The target was the ribosome hibernation promoting factor from Bacteroidota.

Target sequence: MEIRIQSIGFDATEKLKAHIEKKVNKLSRVSEDIHTVDVYLKVVKPETAQNKEAEIKLQIPNAELFASKVTDTFEESVDLSVEALEKQIIKNKEKLRSR

Starting minibinder sequence: SNFKYSDLSSSDQKEVDSIVSKINKRFGNMKREFLIQQADSSLIAVEKKGISKKKVAKLYKTFLKEAVGNPSDKEASIFLSYLMRIANIHKKAQ

Folding the sequences together gives this model.
Amino acid sequence: MEIRIQSIGFDATEKLKAHIEKKVNKLSRVSEDIHTVDVYLKVVKPETAQNKEAEIKLQIPNAELFASKVTDTFEESVDLSVEALEKQIIKNKEKLRSR
Amino acid sequence: SNFKYSDLSSSDQKEVDSIVSKINKRFGNMKREFLIQQADSSLIAVEKKGISKKKVAKLYKTFLKEAVGNPSDKEASIFLSYLMRIANIHKKAQ
């Protein structure tokens, strides 16, 4: 599994990158087949609170899974996006097994 | 939202570049186009929406924590003052 982190227009701290890697690595618990994980950190609607977007794309065999969450911090947005992806992975596996 | 660096005079471009350099020396690597976007947002927040500079600086303190490390309230206020200088160059150019 390869993790690629891009912060759009700024450099993220090592602490934030480590948090992202830790959270994304938990996806291995629900899928052995993750090839790449792309994480995009963006400030959206800069004049408002709740403007830290974490967009996460997973490459698995024959599919791409996607989640995006926007909160007050990149840490929380990553946490919620990973949680959403865990649910999608589980649903995808259940669909394949019921065939 | 239509602030373009290429639309500025040469002297205004140099002034923006100087401010971006000061930000990057003090706060860490941030791209000019990102800082211009933040500058426009800060001007809208303060002048159009009536949000206090103290409140806007607090929003940037949260960002700076994750982008460059643990800033003080004073550092967040200095960051905002740089953004407001950039935004005022654009405002005067119109």
């Amino acid at each position: 599994m390869e993790i690629r982190i891009q912060s759009i227009g700024f450099d993220a701290t090592e602490k934030l990158k480590a948090h992202i890697e830790k959270k994304v690595n938990k996806l291995s618990r629900v899928s052995e087949d993750i090839h790449t994980v792309d994480v995009y950190l963006k400030v959206v609607k800069p004049e408002t609170a709740q403007n830290k977007e974490a967009e996460i794309k997973l490459q698995i065999p024959n599919a791409e899974l996607f989640a995006s969450k926007v909160t007050d911090t990149f840490e929380e947005s990553v946490d919620l996006s990973v949680e959403a992806l865990e649910k999608q992975i589980i649903k995808n596996k259940e669909k394949l097994r019921s065939r | 939202s239509n602030f373009k660096y290429s639309d500025l005079s040469s002297s205004d471009q140099k002034e923006v570049d100087s401010i971006v350099s000061k930000i990057n020396k003090r706060f860490g690597n941030m791209k000019r186009e990102f800082l211009i976007q933040q500058a426009d947002s800060s001007l809208i927040a303060v002048e159009k929406k009536g949000i206090s500079k103290k409140k806007v600086a607090k929003l940037y303190k949260t960002f700076l924590k994750e982008a460059v490390g643990n800033p003080s309230d004073k550092e967040a206020s200095i960051f905002l003052s740089y953004l407001m200088r950039i935004a005022n160059i654009h405002k005067k150019a119109q």

All structures and changes in binding described here were computed, not measured.

## Candidate 1: Q38E

Q38E, in the binder's second helix, yielded a design predicted to grip the target far more firmly than the starting sequence. Gln38 had only grazed target Val43 and Pro46, and Glu38 grazed Val43 alone. Elsewhere, binder Gln37 and Phe63 gained packing against target Lys45 and Phe74, respectively, while binder Ser41 and Ala67 lost theirs against Pro46 and Phe10. The benefit may therefore have been indirect. This candidate became the parent sequence.

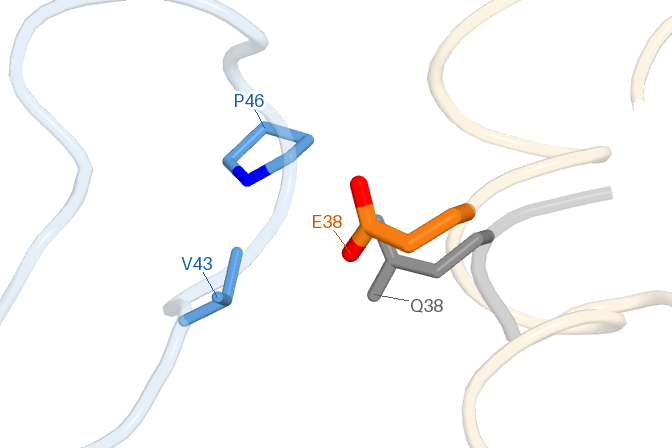
Q38E beside target Val43 and Pro46, with the old side chain in gray, the new one in orange and target residues in blue. Each close-up shows one of several predicted models, with close polar atoms joined by dashes; the text follows the consensus of the predictions, so the two can differ.

## Candidate 2: A67K

The predicted effect of A67K, in the third helix, was to reduce binding greatly relative to the parent sequence. Ala67 had lightly brushed target Phe10, Asp11 and Thr13, whereas the lysine variant could not be placed reliably. A long, charged side chain probably did not fit there.

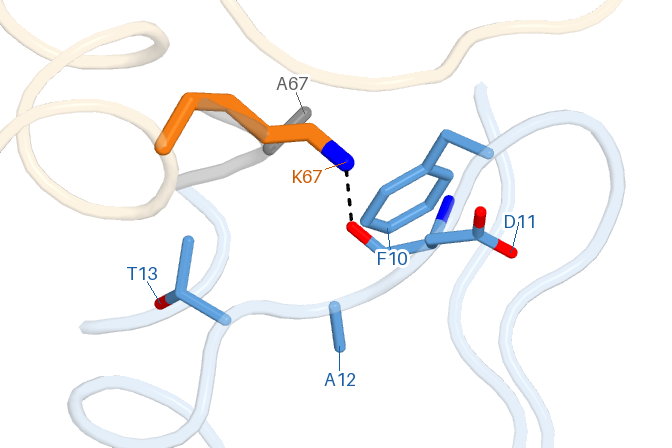
A67K with target Phe10, Asp11, Ala12 and Thr13.

## Candidate 3: F63L

After F63L, also in the third helix, the binder was expected to hold the target much more loosely than the parent sequence. Phe63 had nestled against target Phe10, Val43, Lys52 and Phe74, and no dependable complex emerged with leucine. Although hydrophobic, leucine presumably could not span this patch as a broad aromatic ring did.

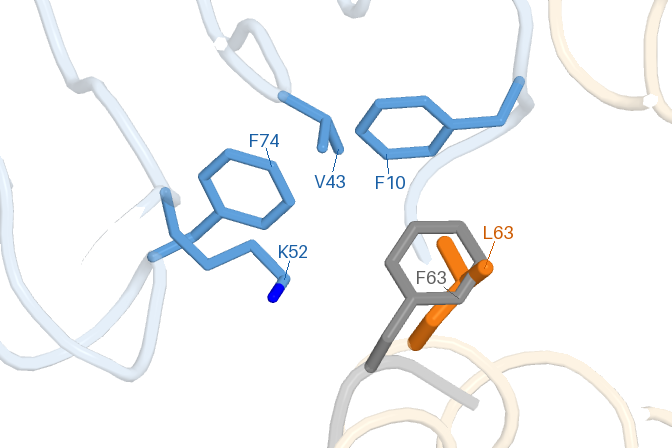
F63L laid onto the parent's pose, with target Phe10, Val43, Lys52 and Phe74.

## Candidate 4: K31L

The loop replacement K31L gave a binder with a much weaker modelled grip than the parent sequence. Lys31 had rested against target Gly9 and shared a backbone hydrogen bond with it, while the variant's placement was uncertain. Because leucine offers the same backbone groups, side-chain packing or loop shape may have been responsible.

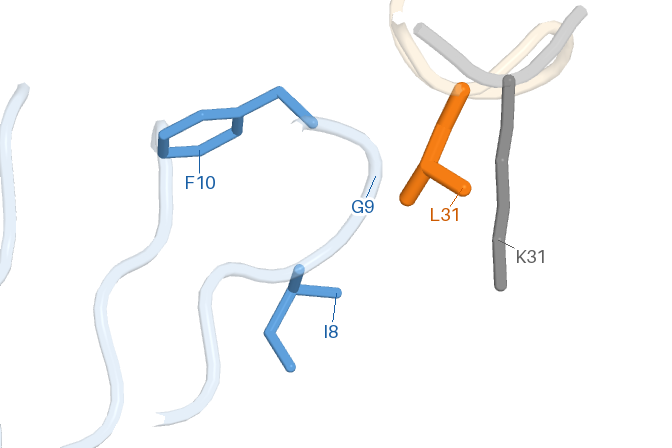
K31L superimposed on the parent's pose, near target Ile8, Gly9 and Phe10.

## Candidate 5: N2E

What N2E, in the binder's N-terminal loop, did to predicted binding was to lower it sharply from that of the parent sequence. Neither Asn2 nor Glu2 touched the target consistently, so the contacts did not explain the loss.

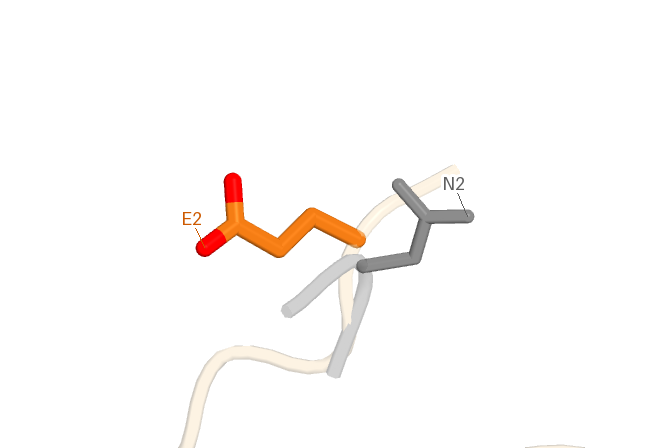
N2E, with no target residue near enough to draw.

## Candidate 6: L59G

After L59G, in the third helix, the modelled hold was far looser than that of the parent sequence. Leu59 had lain against target loop residues Thr48 and Ala49, and the glycine variant found no well-defined position. Glycine removes the packing side chain and tends to destabilize helices, and either effect could have contributed.

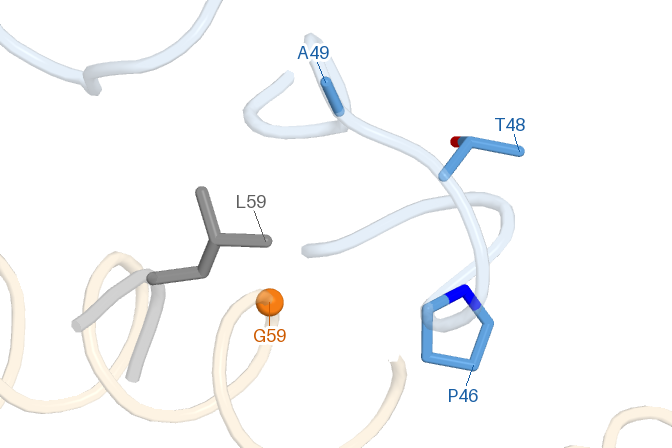
L59G with target Pro46, Thr48 and Ala49.

## Candidate 7: S42A

S42A, in the second helix, produced a binder predicted to grip more firmly than the parent sequence. Ser42 had made no persistent contact, whereas Ala42 just reached target Thr48, although binder Glu66 lost a hydrogen bond from its backbone to target Thr13. Alanine's preference for helices may have mattered more than the faint new contact. The replacement was carried forward with Q38E.

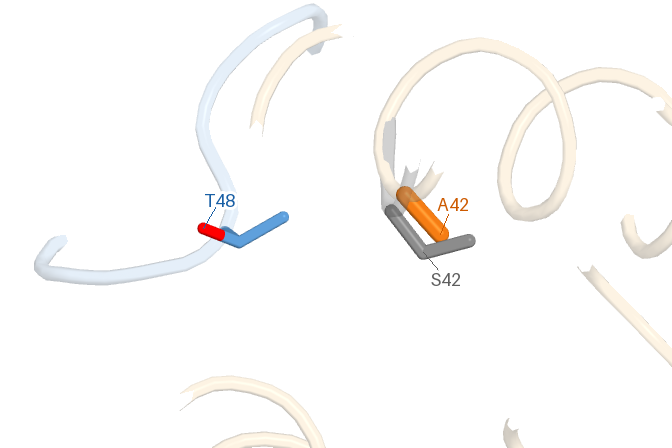
S42A beside target Thr48.

## Candidate 8: E66S

The computed effect of E66S, in the third helix, was a large drop in binding from the new parent sequence. Glu66 had packed against target Leu16, Thr73 and Phe74 and hydrogen-bonded to the backbone of Phe74 and Glu75. Of these contacts, Ser66 kept only the Phe74 packing, though its backbone bond to target Thr13 survived. Binder Phe63 also lost packing against target Lys52 and Phe74. Serine was probably too short to cap the target helix beginning at Phe74, where exposed amides would suit a carboxylate.

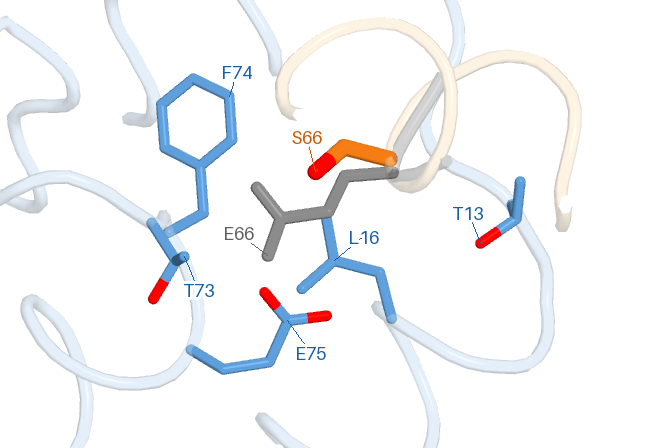
E66S with target Thr13, Leu16, Thr73, Phe74 and Glu75.

## Candidate 9: A67F

After A67F, the binder was predicted to hold on much less tightly than the parent sequence. In this parent, Ala67 sat against target Phe10, but phenylalanine left the complex poorly defined. As with lysine, the added bulk may have crowded the site.

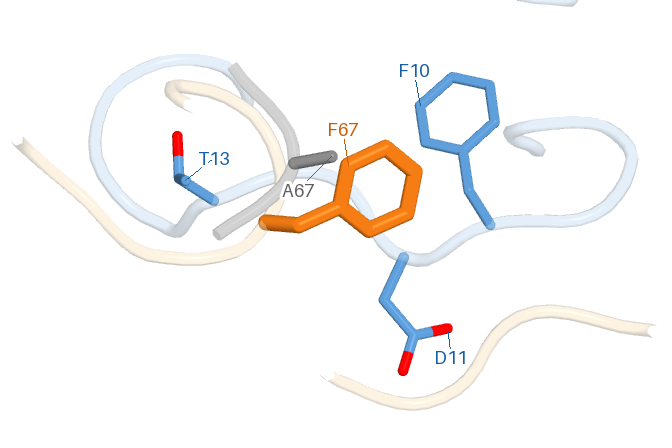
A67F laid onto the parent's pose, with target Phe10, Asp11 and Thr13.

## Candidate 10: A67S

A67S yielded a binder expected to grip far less firmly than the parent sequence. Alanine's packing against target Phe10 gave way to an uncertain binding arrangement. Serine is scarcely larger, which suggested that nonpolar character or helix preference mattered here alongside size.

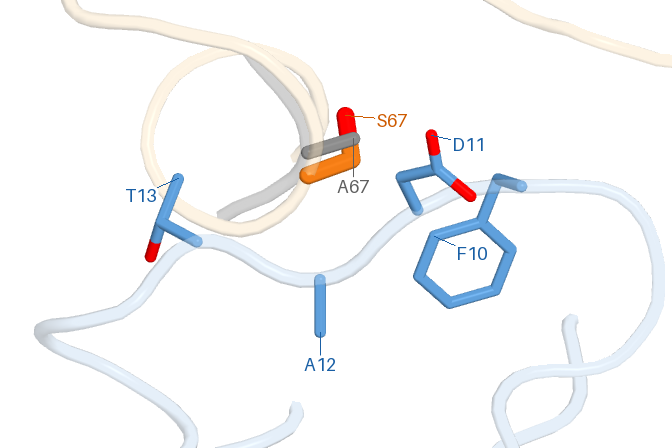
A67S near target Phe10, Asp11, Ala12 and Thr13.

## Candidate 11: E66I

Relative to the parent sequence, E66I greatly reduced predicted binding. The variant could not be positioned with confidence. Isoleucine's side chain cannot accept the hydrogen bonds that Glu66 received from the backbone of target Phe74 and Glu75, a likely reason for the decline.

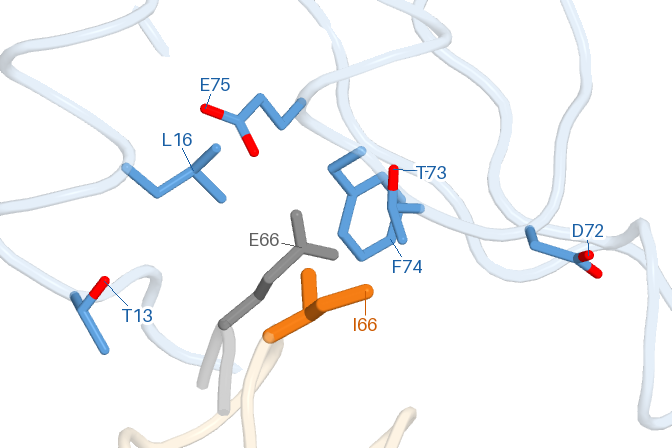
E66I superimposed on the parent's pose, with target Thr13, Leu16 and Asp72 through Glu75.

## Candidate 12: P71V

After P71V, in the loop following the third helix, the binder was predicted to hold the target more tightly than the parent sequence. Neither residue made lasting contact with the target, leaving the gain unexplained, although removing proline may have relaxed the loop. P71V joined Q38E and S42A in the parent sequence.

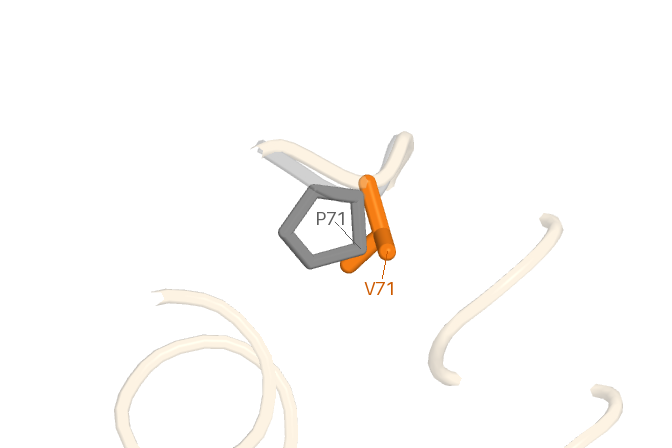
P71V, with no target residue close enough to show.

## Candidate 13: E66L

E66L gave a binder whose computed grip was much weaker than that of the updated parent sequence, and no reliable complex was obtained. Leucine removed a negative charge lying near target Glu75, but also the group that bonded to the backbone there. Those hydrogen bonds apparently outweighed any repulsion.

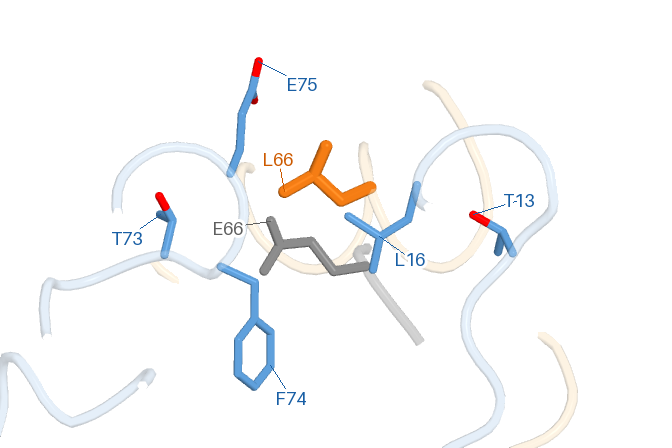
E66L among target Thr13, Leu16, Thr73, Phe74 and Glu75.

## Candidate 14: E66N

What E66N did to modelled binding was to weaken it greatly against the parent sequence. Asn66 retained the backbone bond to target Thr13, packed against Leu16 and Phe74, and hydrogen-bonded to Glu75, but lacked glutamate's bonds to the helix backbone. Binder Asn29 gained a backbone bond with target Asp11, while binder Phe63 lost packing against target Lys52 and Phe74. Polarity thus seemed insufficient without glutamate's reach and charge.

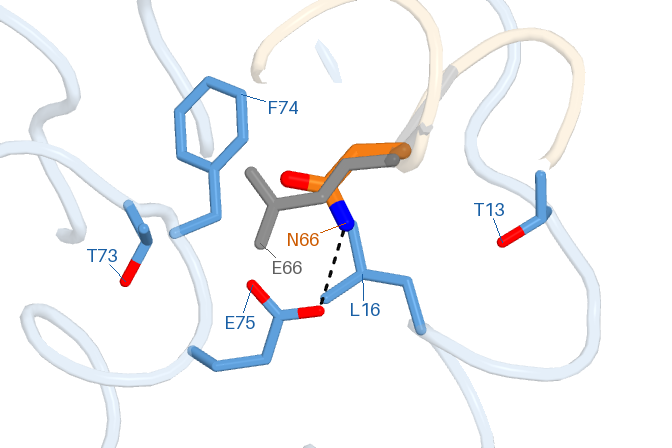
E66N with target Thr13, Leu16, Thr73, Phe74 and Glu75.

## Candidate 15: A67I

After A67I, the predicted hold was far looser than that of the parent sequence. Like alanine, Ile67 packed against target Phe10, and binder Asn29 gained hydrogen bonds to target Asp11. However, binder Gln37 lost its bond to the target's Val43 backbone, and binder Glu66 lost its backbone pairing with Thr13 and its packing against Leu16. The branched side chain may have wedged these contacts apart.

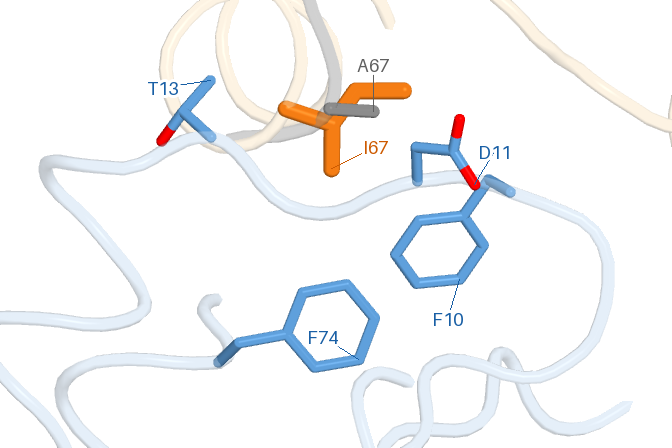
A67I beside target Phe10, Asp11, Thr13 and Phe74.

## Candidate 16: E66I

E66I, now in a background containing Val71, yielded a binder predicted to grip far less firmly than the parent sequence. Its placement was again uncertain, consistent with a need for glutamate's bonds to the backbone of target Phe74 and Glu75.

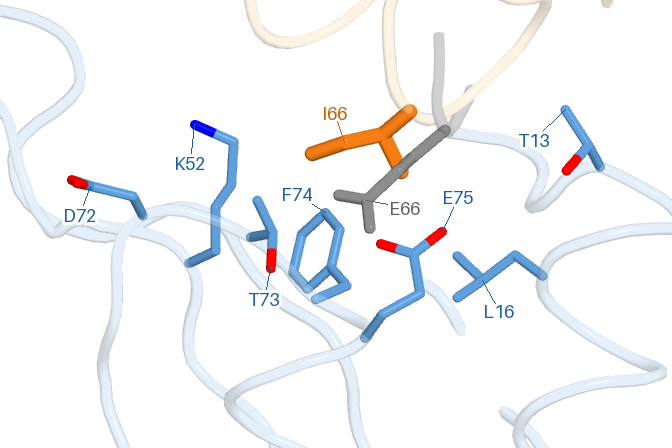
E66I with target Thr13, Leu16, Lys52 and Asp72 through Glu75.

## The resulting design

The best design combined Q38E, S42A and P71V, and was predicted to bind far better than the starting minibinder.

Final sequence: SNFKYSDLSSSDQKEVDSIVSKINKRFGNMKREFLIQEADSALIAVEKKGISKKKVAKLYKTFLKEAVGNVSDKEASIFLSYLMRIANIHKKAQ

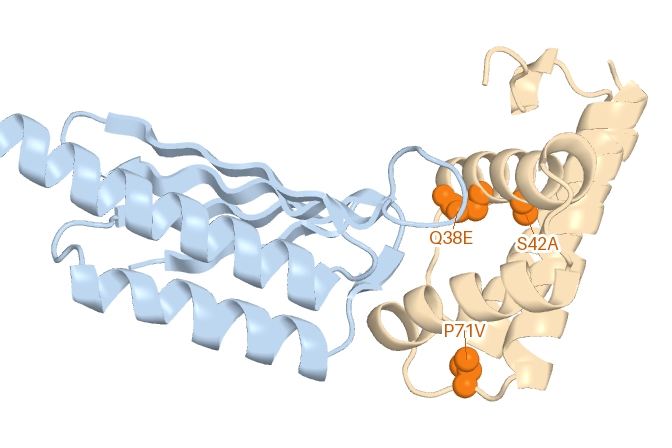
The final complex, with the target in pale blue, the binder in pale orange and side chains that differ from the start as orange spheres.

The predictions favored an interface anchored by the binder's third helix. It called for glutamate at position 66 to meet the backbone of target Phe74 and Glu75, and phenylalanine at 63 to cover target Phe10, Val43, Lys52 and Phe74. A small, nonpolar alanine at 67 suited target Phe10, as leucine at 59 suited target Thr48. Outside this helix, lysine was preferred to leucine at 31, against target Gly9. Binder Met30, Phe34, Gln37 and Ser41 added contacts, and Lys49 formed a salt bridge with target Glu47, but none of these was varied.

The predicted gains lay at or beyond the edge of the interface, with glutamate at 38, alanine at 42 and valine at 71, although glutamate at 2 showed that distant replacements could also be costly. Within the interface, the predictions argued against shorter polar or aliphatic residues at 66, larger or more polar ones at 67, loss of the aromatic ring at 63, and glycine at 59.